# Side-chain edits in a nanobody designed against DsrE

A tyrosine on a helix of the target lies amid the site, where the starting nanobody approaches it with both CDR2 and CDR3. The target is the sulfur reduction protein DsrE from a Candidatus Bathyarchaeota archaeon, possibly a single domain of it.

Target sequence: MVKILIVISKPPSSRVVDGFYITLGIVGEVEVNIILIDDGVYCAIRGQKGLNMPSVEDCIYSLYPEARVYAYKSSLVSRGVEPIEIVEIVKTIDEDEALKLIRSSEVIINI

Starting nanobody: QVQLQESGGGLVQAGGSLRLSCAASGRTSRIKVVGWFRQAPGTEREFVAAIHWYLGHTYYADSVKGRFTISIDKAKNTVYLQMNSLKPEDTAVYYCAASFIFSPTGGYAYWGQGTQVTVSS

Predicted structure:
């Protein structure tokens, strides 16, 4: 089965939300995961109510359990985002884990 | 394709209790959320409660919080709405709804036929 990793490096926006929608559309067909890096880690912050539905938080809960959302720890720390602020099912990963995730993926899509 | 069948509606006196059931069949592995809605004559359908199919997180309308409890038996693909301390204002047709996208208060794709709940004074 093809392993796809979607890299989100930008904060919530219509383009980033489209990235979550694409993931939802393929999650039943391929193995797909999302990694949030740089400003993309802001997508993991709980309680952000968007004007559009579903929200990014709704999308994260819609992906569970078939697809996982990861947040790069270094990006969270440098932005002062504490673990309690993050959607509970997003897994924080360090550099070693992030590299393993990237290396195990056959297709990388940057958004 | 998901089919939903409600049961457990009926006539009850104010202060009483009822338990509604929503049995899901078909592509239940794709369900992310099940919700209950109700509609009284002359009003718009309103959200009552929802539960995340896998995580079990629950959501309630303010008007029912503390009185109603939503729960799930995944082994039976059945969602329950326990309604306690019923009031005449709870009188409505209750609908079960499901979605493959988690948005607890709206956007549901699959609906049951509805079950009448009547609360007498």

All structures and effects described here come from computation, and none was measured experimentally. Numbering is sequential along each chain.

The tyrosine is target Y61, against which binder H52, L55, H57 and F102 pack. Binder K32 hydrogen-bonds to the backbone of target S62 and Y64 and forms a salt bridge with E66. Every edit is made in the binder, and each variant is compared with the baseline, the best design so far.

## S29A/L55F

With S29A in CDR1 and L55F in CDR2, predicted binding is weaker. Alanine, like serine, only grazes target E66. Leucine packs against target Y61, Y64 and I89, whereas the bulkier phenylalanine trades Y61 for E88. That trade may be the cost, although the edits are not separated.

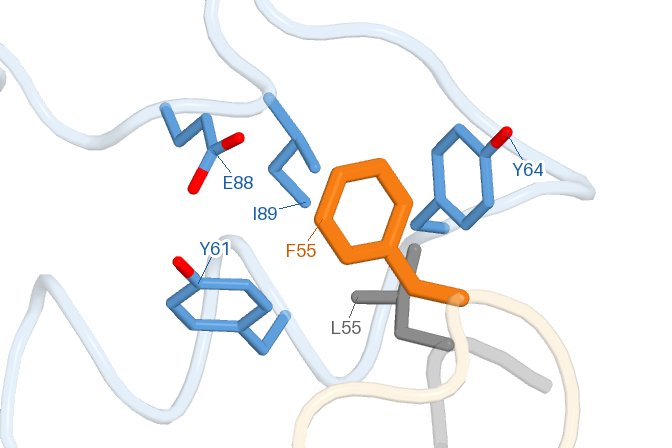
L55F beside target Y61, Y64, E88 and I89, with the old side chain gray, the new one orange and target residues blue. These views use one predicted model apiece and draw its polar contacts as dashes; the text counts only contacts that most of the models share.

## S103G

S103G, in CDR3, is predicted to be very harmful. Serine makes only glancing contact with target M53 and D58, yet the glycine variant cannot be placed reliably on the target. Such light contacts do not explain this; added loop flexibility might.

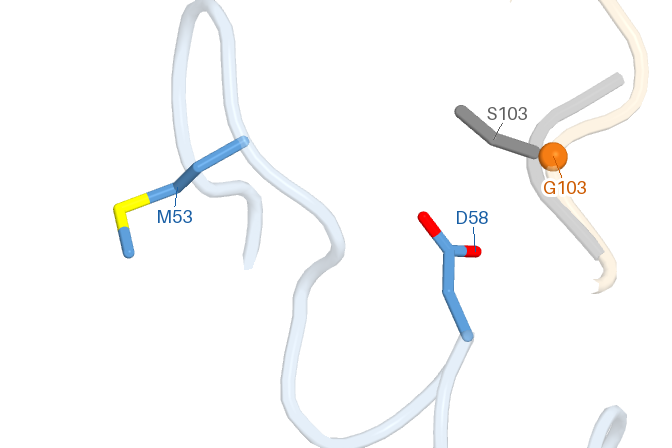
S103G with target M53 and D58.

## L55M

Computed binding drops sharply with L55M. Leucine lies against target Y61, Y64 and I89, but methionine yields no dependable model of the complex. Both are hydrophobic, so shape may matter, with a long, flexible chain fitting less well than a branched one.

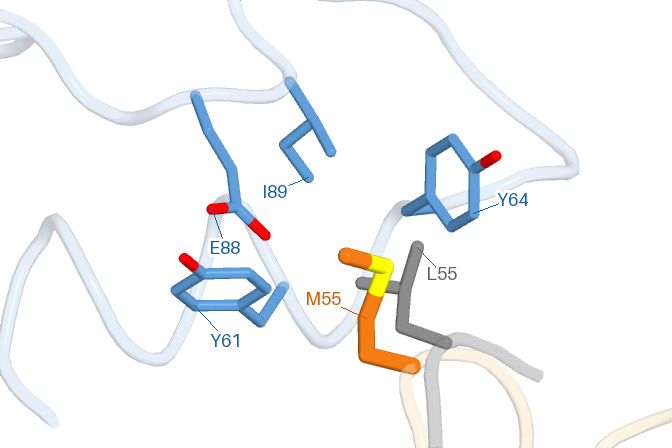
L55M with target Y61, Y64, E88 and I89.

## S103Y

Predicted affinity increases with S103Y. Where serine hardly reaches the target, tyrosine packs along the N52, M53 and P54 loop and hydrogen-bonds to the M53 backbone. Binder F102 gains packing against target D58, while binder I101 loosens from target P54. The ring probably covers surface that serine leaves unused. This variant becomes the baseline.

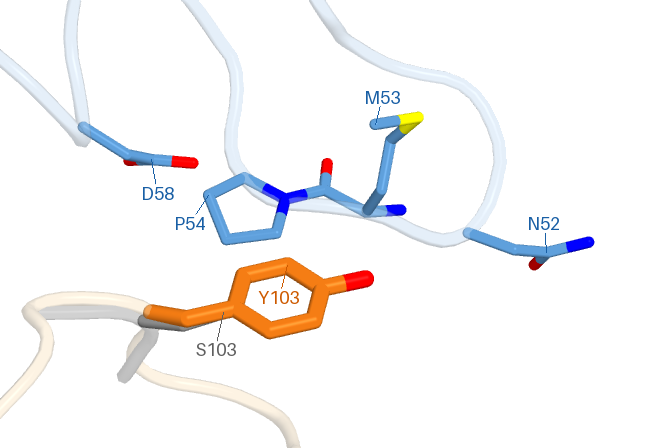
S103Y with target N52, M53, P54 and D58.

## S29E

S29E is predicted to be harmless, but brings no gain and is not kept. Glutamate brushes target E66 as lightly as serine does, perhaps too distantly for the like charges to matter.

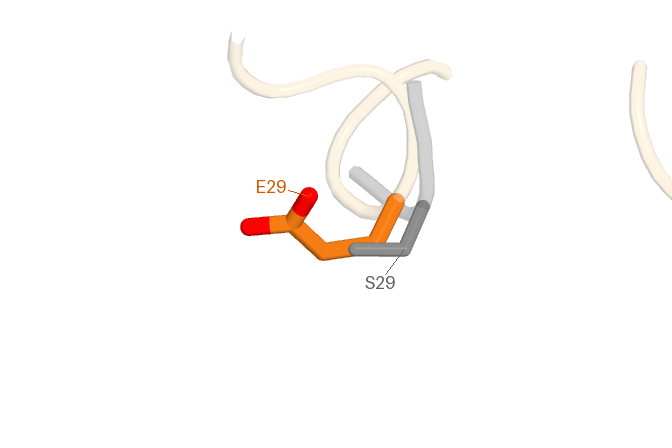
S29E, with no target residue near enough to draw.

## F102M/Y103F

The CDR3 pair F102M/Y103F is expected to hurt considerably. Methionine preserves the packing against target Y61 and S62 and the backbone hydrogen bond to S62, but loses D58. Phenylalanine 103 still covers target N52, M53 and P54, without the hydrogen bond to M53. This variant alone cannot apportion the loss.

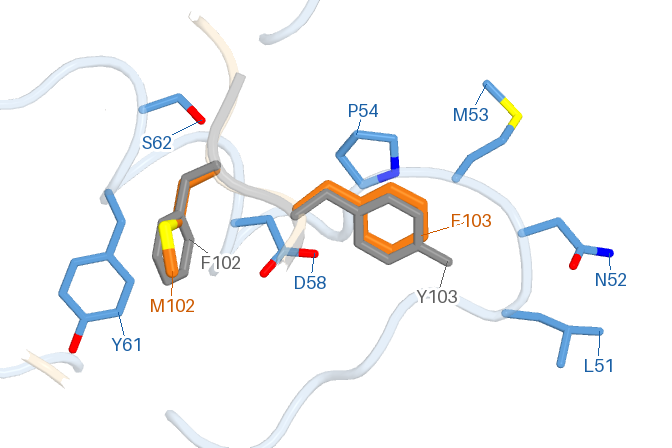
F102M/Y103F amid target N52, M53, P54, D58, Y61 and S62.

## I101V/P104H

Predicted binding is much weaker for I101V/P104H, also in CDR3. Valine packs against target P54, which isoleucine only skims along with L24 and S62. Histidine loses proline's faint contact with target D58, and binder F102 stops packing there too. Proline may help hold the loop in shape, though its effect is not isolated.

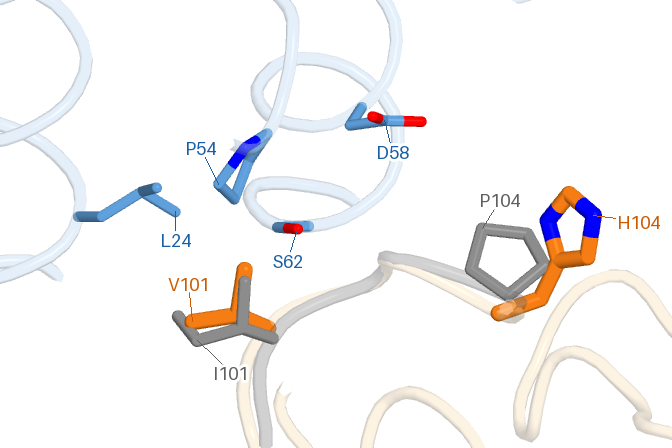
I101V/P104H with target L24, P54, D58 and S62.

## F102S

F102S makes computed binding go down steeply. Phenylalanine rests against target D58, Y61 and S62, and with serine no credible binding arrangement emerges. A small polar side chain presumably cannot replace the ring's broad contact with the helix.

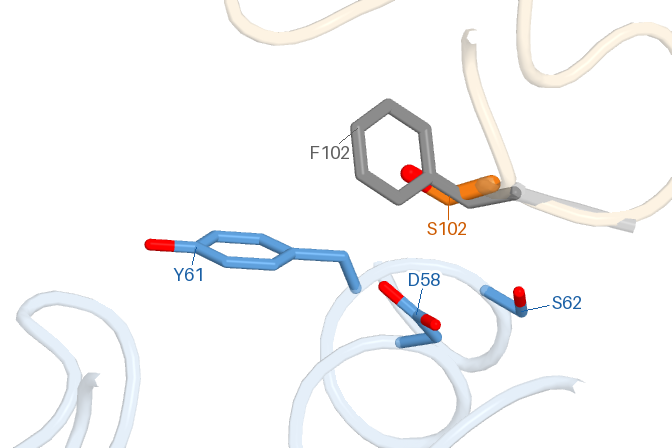
F102S with target D58, Y61 and S62.

## Y103I

Predicted affinity decreases with Y103I. Isoleucine retains packing against target M53 and P54 but loses N52 and the hydrogen bond, and binder F102 loses its packing against target D58. A branched aliphatic chain seems to cover this loop less well than a flat ring.

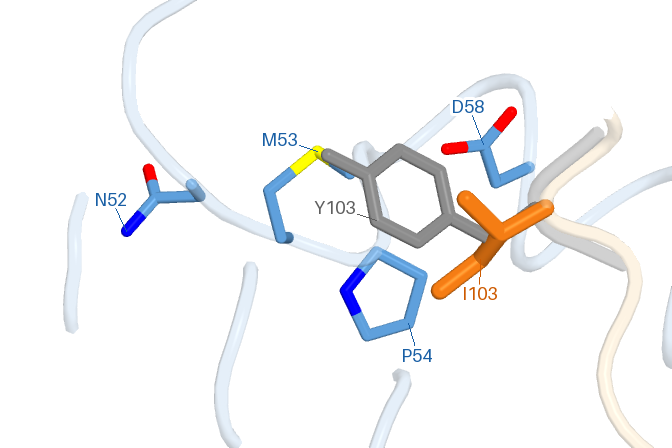
Y103I with target N52, M53, P54 and D58.

## H57Q/Y103S

H57Q in CDR2, combined with Y103S, is predicted to be harmful. Histidine packs against target Y61 and E88 and hydrogen-bonds to E88, which glutamine merely grazes. Serine 103 restores the sparse starting contacts, with binder I101 regaining target P54 and F102 losing D58. That reversal could explain the decline, leaving glutamine's share uncertain.

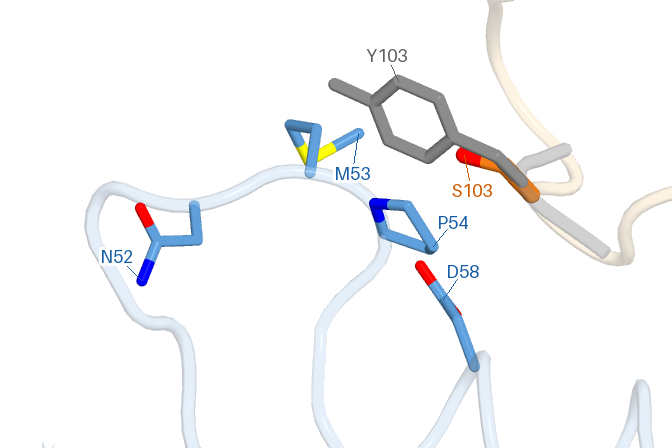
Y103S with target N52, M53, P54 and D58.

## S29N/P104R

Computed binding falls a long way with S29N/P104R. Asparagine loses serine's slight contact with target E66. Arginine forms a salt bridge with target E57, where proline only brushes D58, and binder I101 gains packing against target P54. However, binder Y103 loses its hydrogen bond. Removing proline may again disturb CDR3, though another edit accompanies it here too.

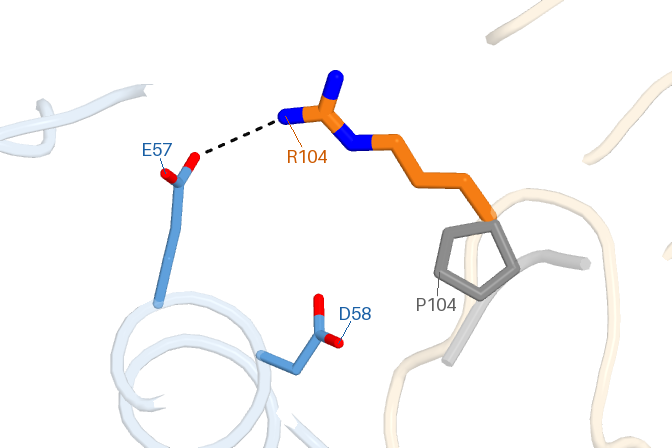
P104R with target E57 and D58.

## Y54H/H57N

Predicted binding is stronger with the CDR2 pair Y54H/H57N. Histidine 54 packs against target Y64 and P65, as tyrosine does. Asparagine 57 keeps the hydrogen bond to target E88, for which its amide is a suitable donor, but no longer packs against Y61 or E88. These contacts do not explain the gain, and neither edit can be credited alone. Both join Y103 in the baseline.

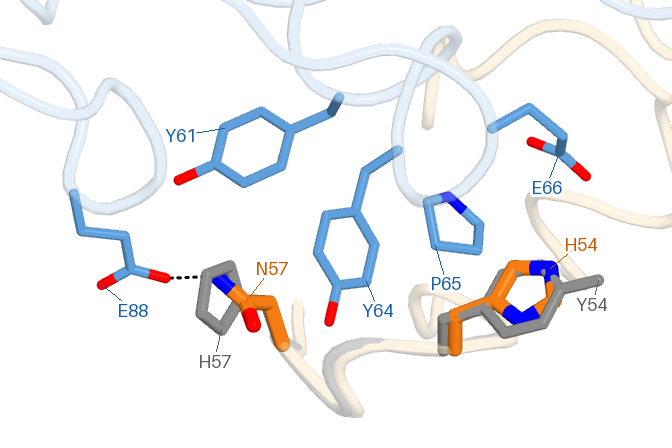
Y54H/H57N with target Y61, Y64, P65, E66 and E88.

## T28V

T28V, in CDR1, leaves predicted affinity essentially unchanged. Neither threonine nor the similarly shaped valine makes lasting contact with the target, and the edit is not adopted.

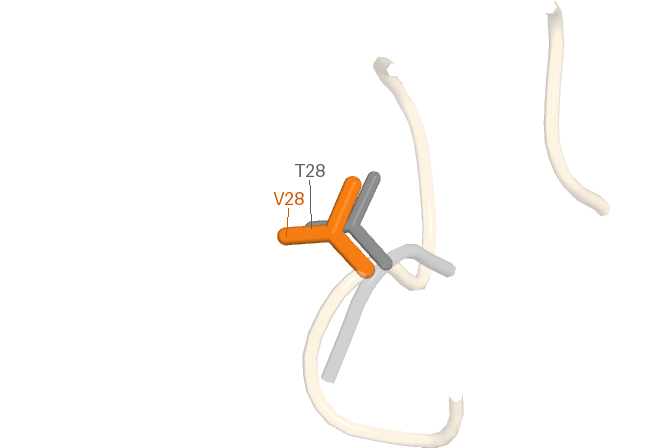
T28V, with no target residue close enough to show.

## H52P/L55G

H52P/L55G, in CDR2, is expected to hurt severely. In the baseline, binder H52 packs against target Y61 and hydrogen-bonds to its backbone, while L55 contacts Y61, Y64 and I89. The variant has no reliable bound model. Proline cannot donate a hydrogen bond, glycine has no side chain to pack, and either could reshape the loop.

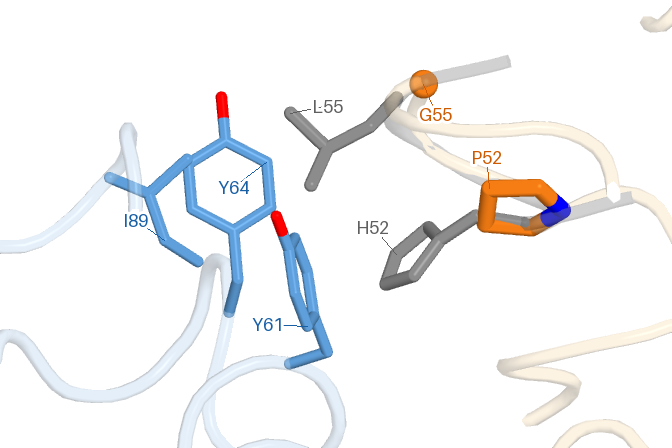
H52P/L55G laid onto the earlier design's pose, with target Y61, Y64 and I89.

## I101T

Computed binding goes down with I101T. Isoleucine lightly touches target L24, P54 and S62, while threonine reaches only S62. Even loose hydrophobic cover of the leucine and proline may be useful.

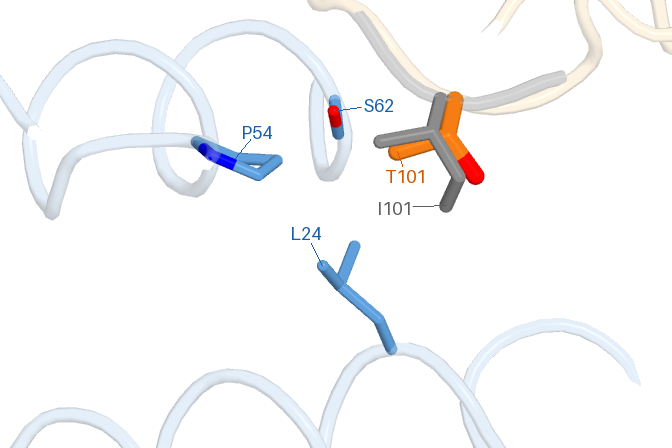
I101T with target L24, P54 and S62.

## T28V/L55T

T28V/L55T is predicted to be harmless, without improving on the baseline. Valine 28 stays clear of the target. Threonine 55 gives up target I89 but keeps Y61 and Y64, and binder I101 gains packing against target L24. As T28V alone is neutral, position 55 appears to tolerate a smaller branched residue that still meets both tyrosines.

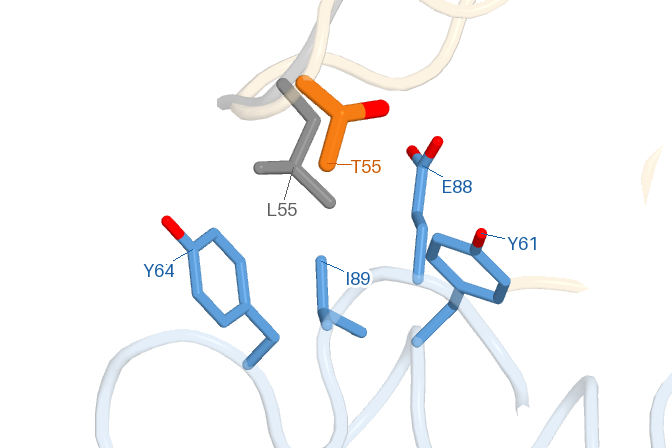
L55T with target Y61, Y64, E88 and I89.

## Y103F

Predicted binding holds steady with Y103F, and the baseline keeps tyrosine. Phenylalanine loses the hydrogen bond to target M53 but covers N52, M53 and P54 and adds G50, while binder I101 packs against target L24. The ring thus seems more important than the hydroxyl. This points to F102M as the likelier cause of the earlier F102M/Y103F loss, although the baseline has since changed.

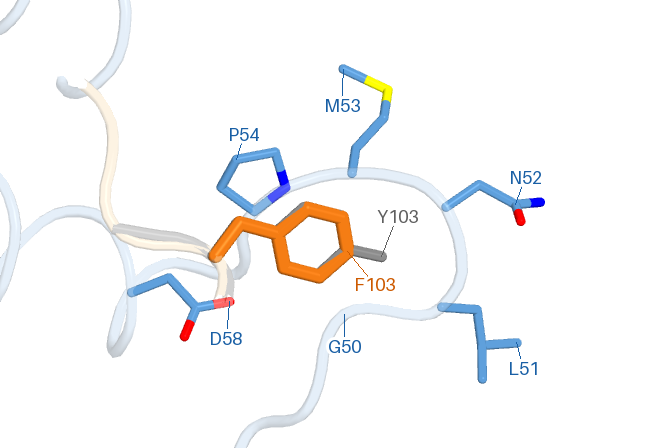
Y103F with target G50, L51, N52, M53, P54 and D58.

## S29R

S29R has no appreciable effect on computed binding and is not carried forward. Serine grazes target E66, whereas arginine, despite its complementary charge, forms no persistent contact.

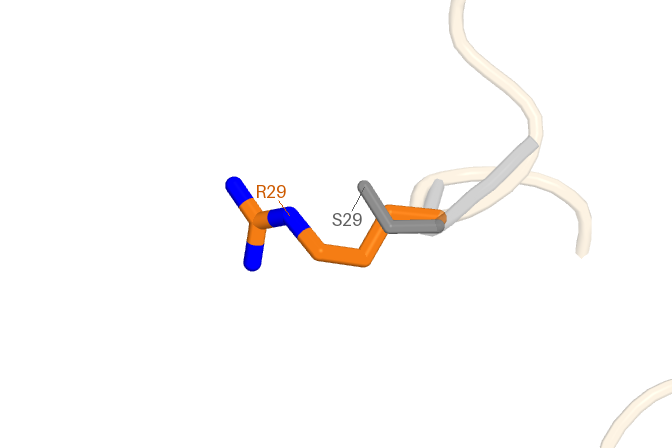
S29R, with no target residue in drawing range.

## T28V/S29R

Together, T28V/S29R leave predicted affinity about where it is. Neither new side chain engages the target, and the faint serine contact with target E66 disappears, as with S29R alone. The baseline is retained.

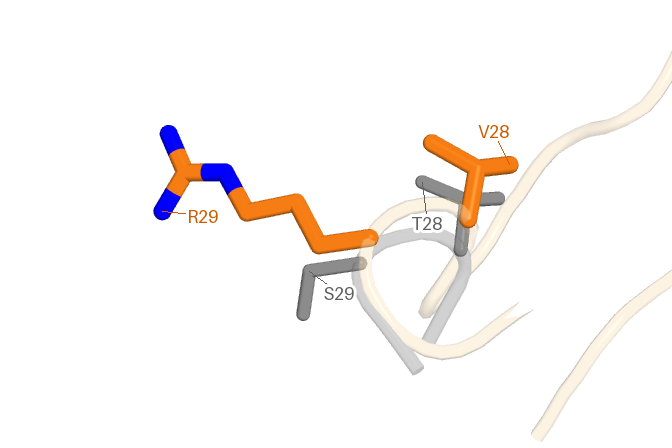
T28V/S29R, with no target residue near enough to include.

## Final design

The best design overall carries Y54H/H57N/S103Y. Its predicted binding is much stronger than that of the starting nanobody, and the modelled interface is moderately confident.

Final nanobody: QVQLQESGGGLVQAGGSLRLSCAASGRTSRIKVVGWFRQAPGTEREFVAAIHWHLGNTYYADSVKGRFTISIDKAKNTVYLQMNSLKPEDTAVYYCAASFIFYPTGGYAYWGQGTQVTVSS

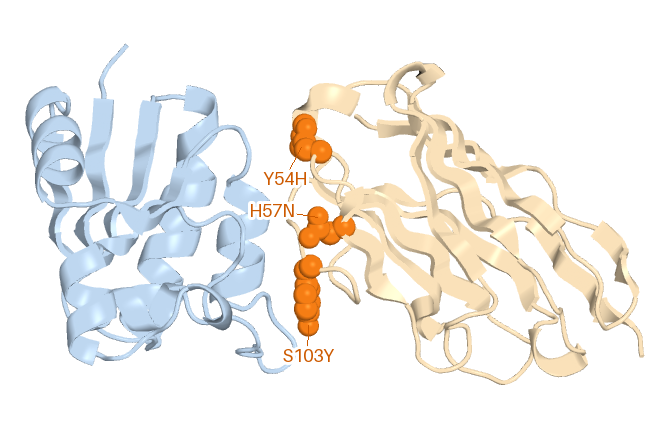
The whole final complex, with the target pale blue, the binder pale orange and side chains that differ from the start as orange spheres.

## What the target wants from a binder

The predictions favor aromatic rings in CDR3: phenylalanine at binder 102 against target D58, Y61 and S62, and tyrosine or phenylalanine at 103 along target N52, M53 and P54. Beside them, they favor hydrophobic I101 over threonine and the retention of P104, although that proline is only replaced in paired edits.

In CDR2, they favor keeping binder H52 against target Y61, with a compact branched residue, leucine or threonine, at 55 against target Y61 and Y64. Binder H54 and N57 are favored as a pair, offering a ring to target Y64 and P65 and a hydrogen-bond donor to E88. In CDR1, binder K32 supplies backbone hydrogen bonds and the salt bridge to target E66 but is never varied, while positions 28 and 29 appear permissive.

The predictions disfavor serine and probably methionine at binder 102, non-aromatic residues at 103, and methionine and possibly phenylalanine at 55. They also argue against moving glycine or proline into or out of the contact loops, as every variant that does so has much weaker computed binding.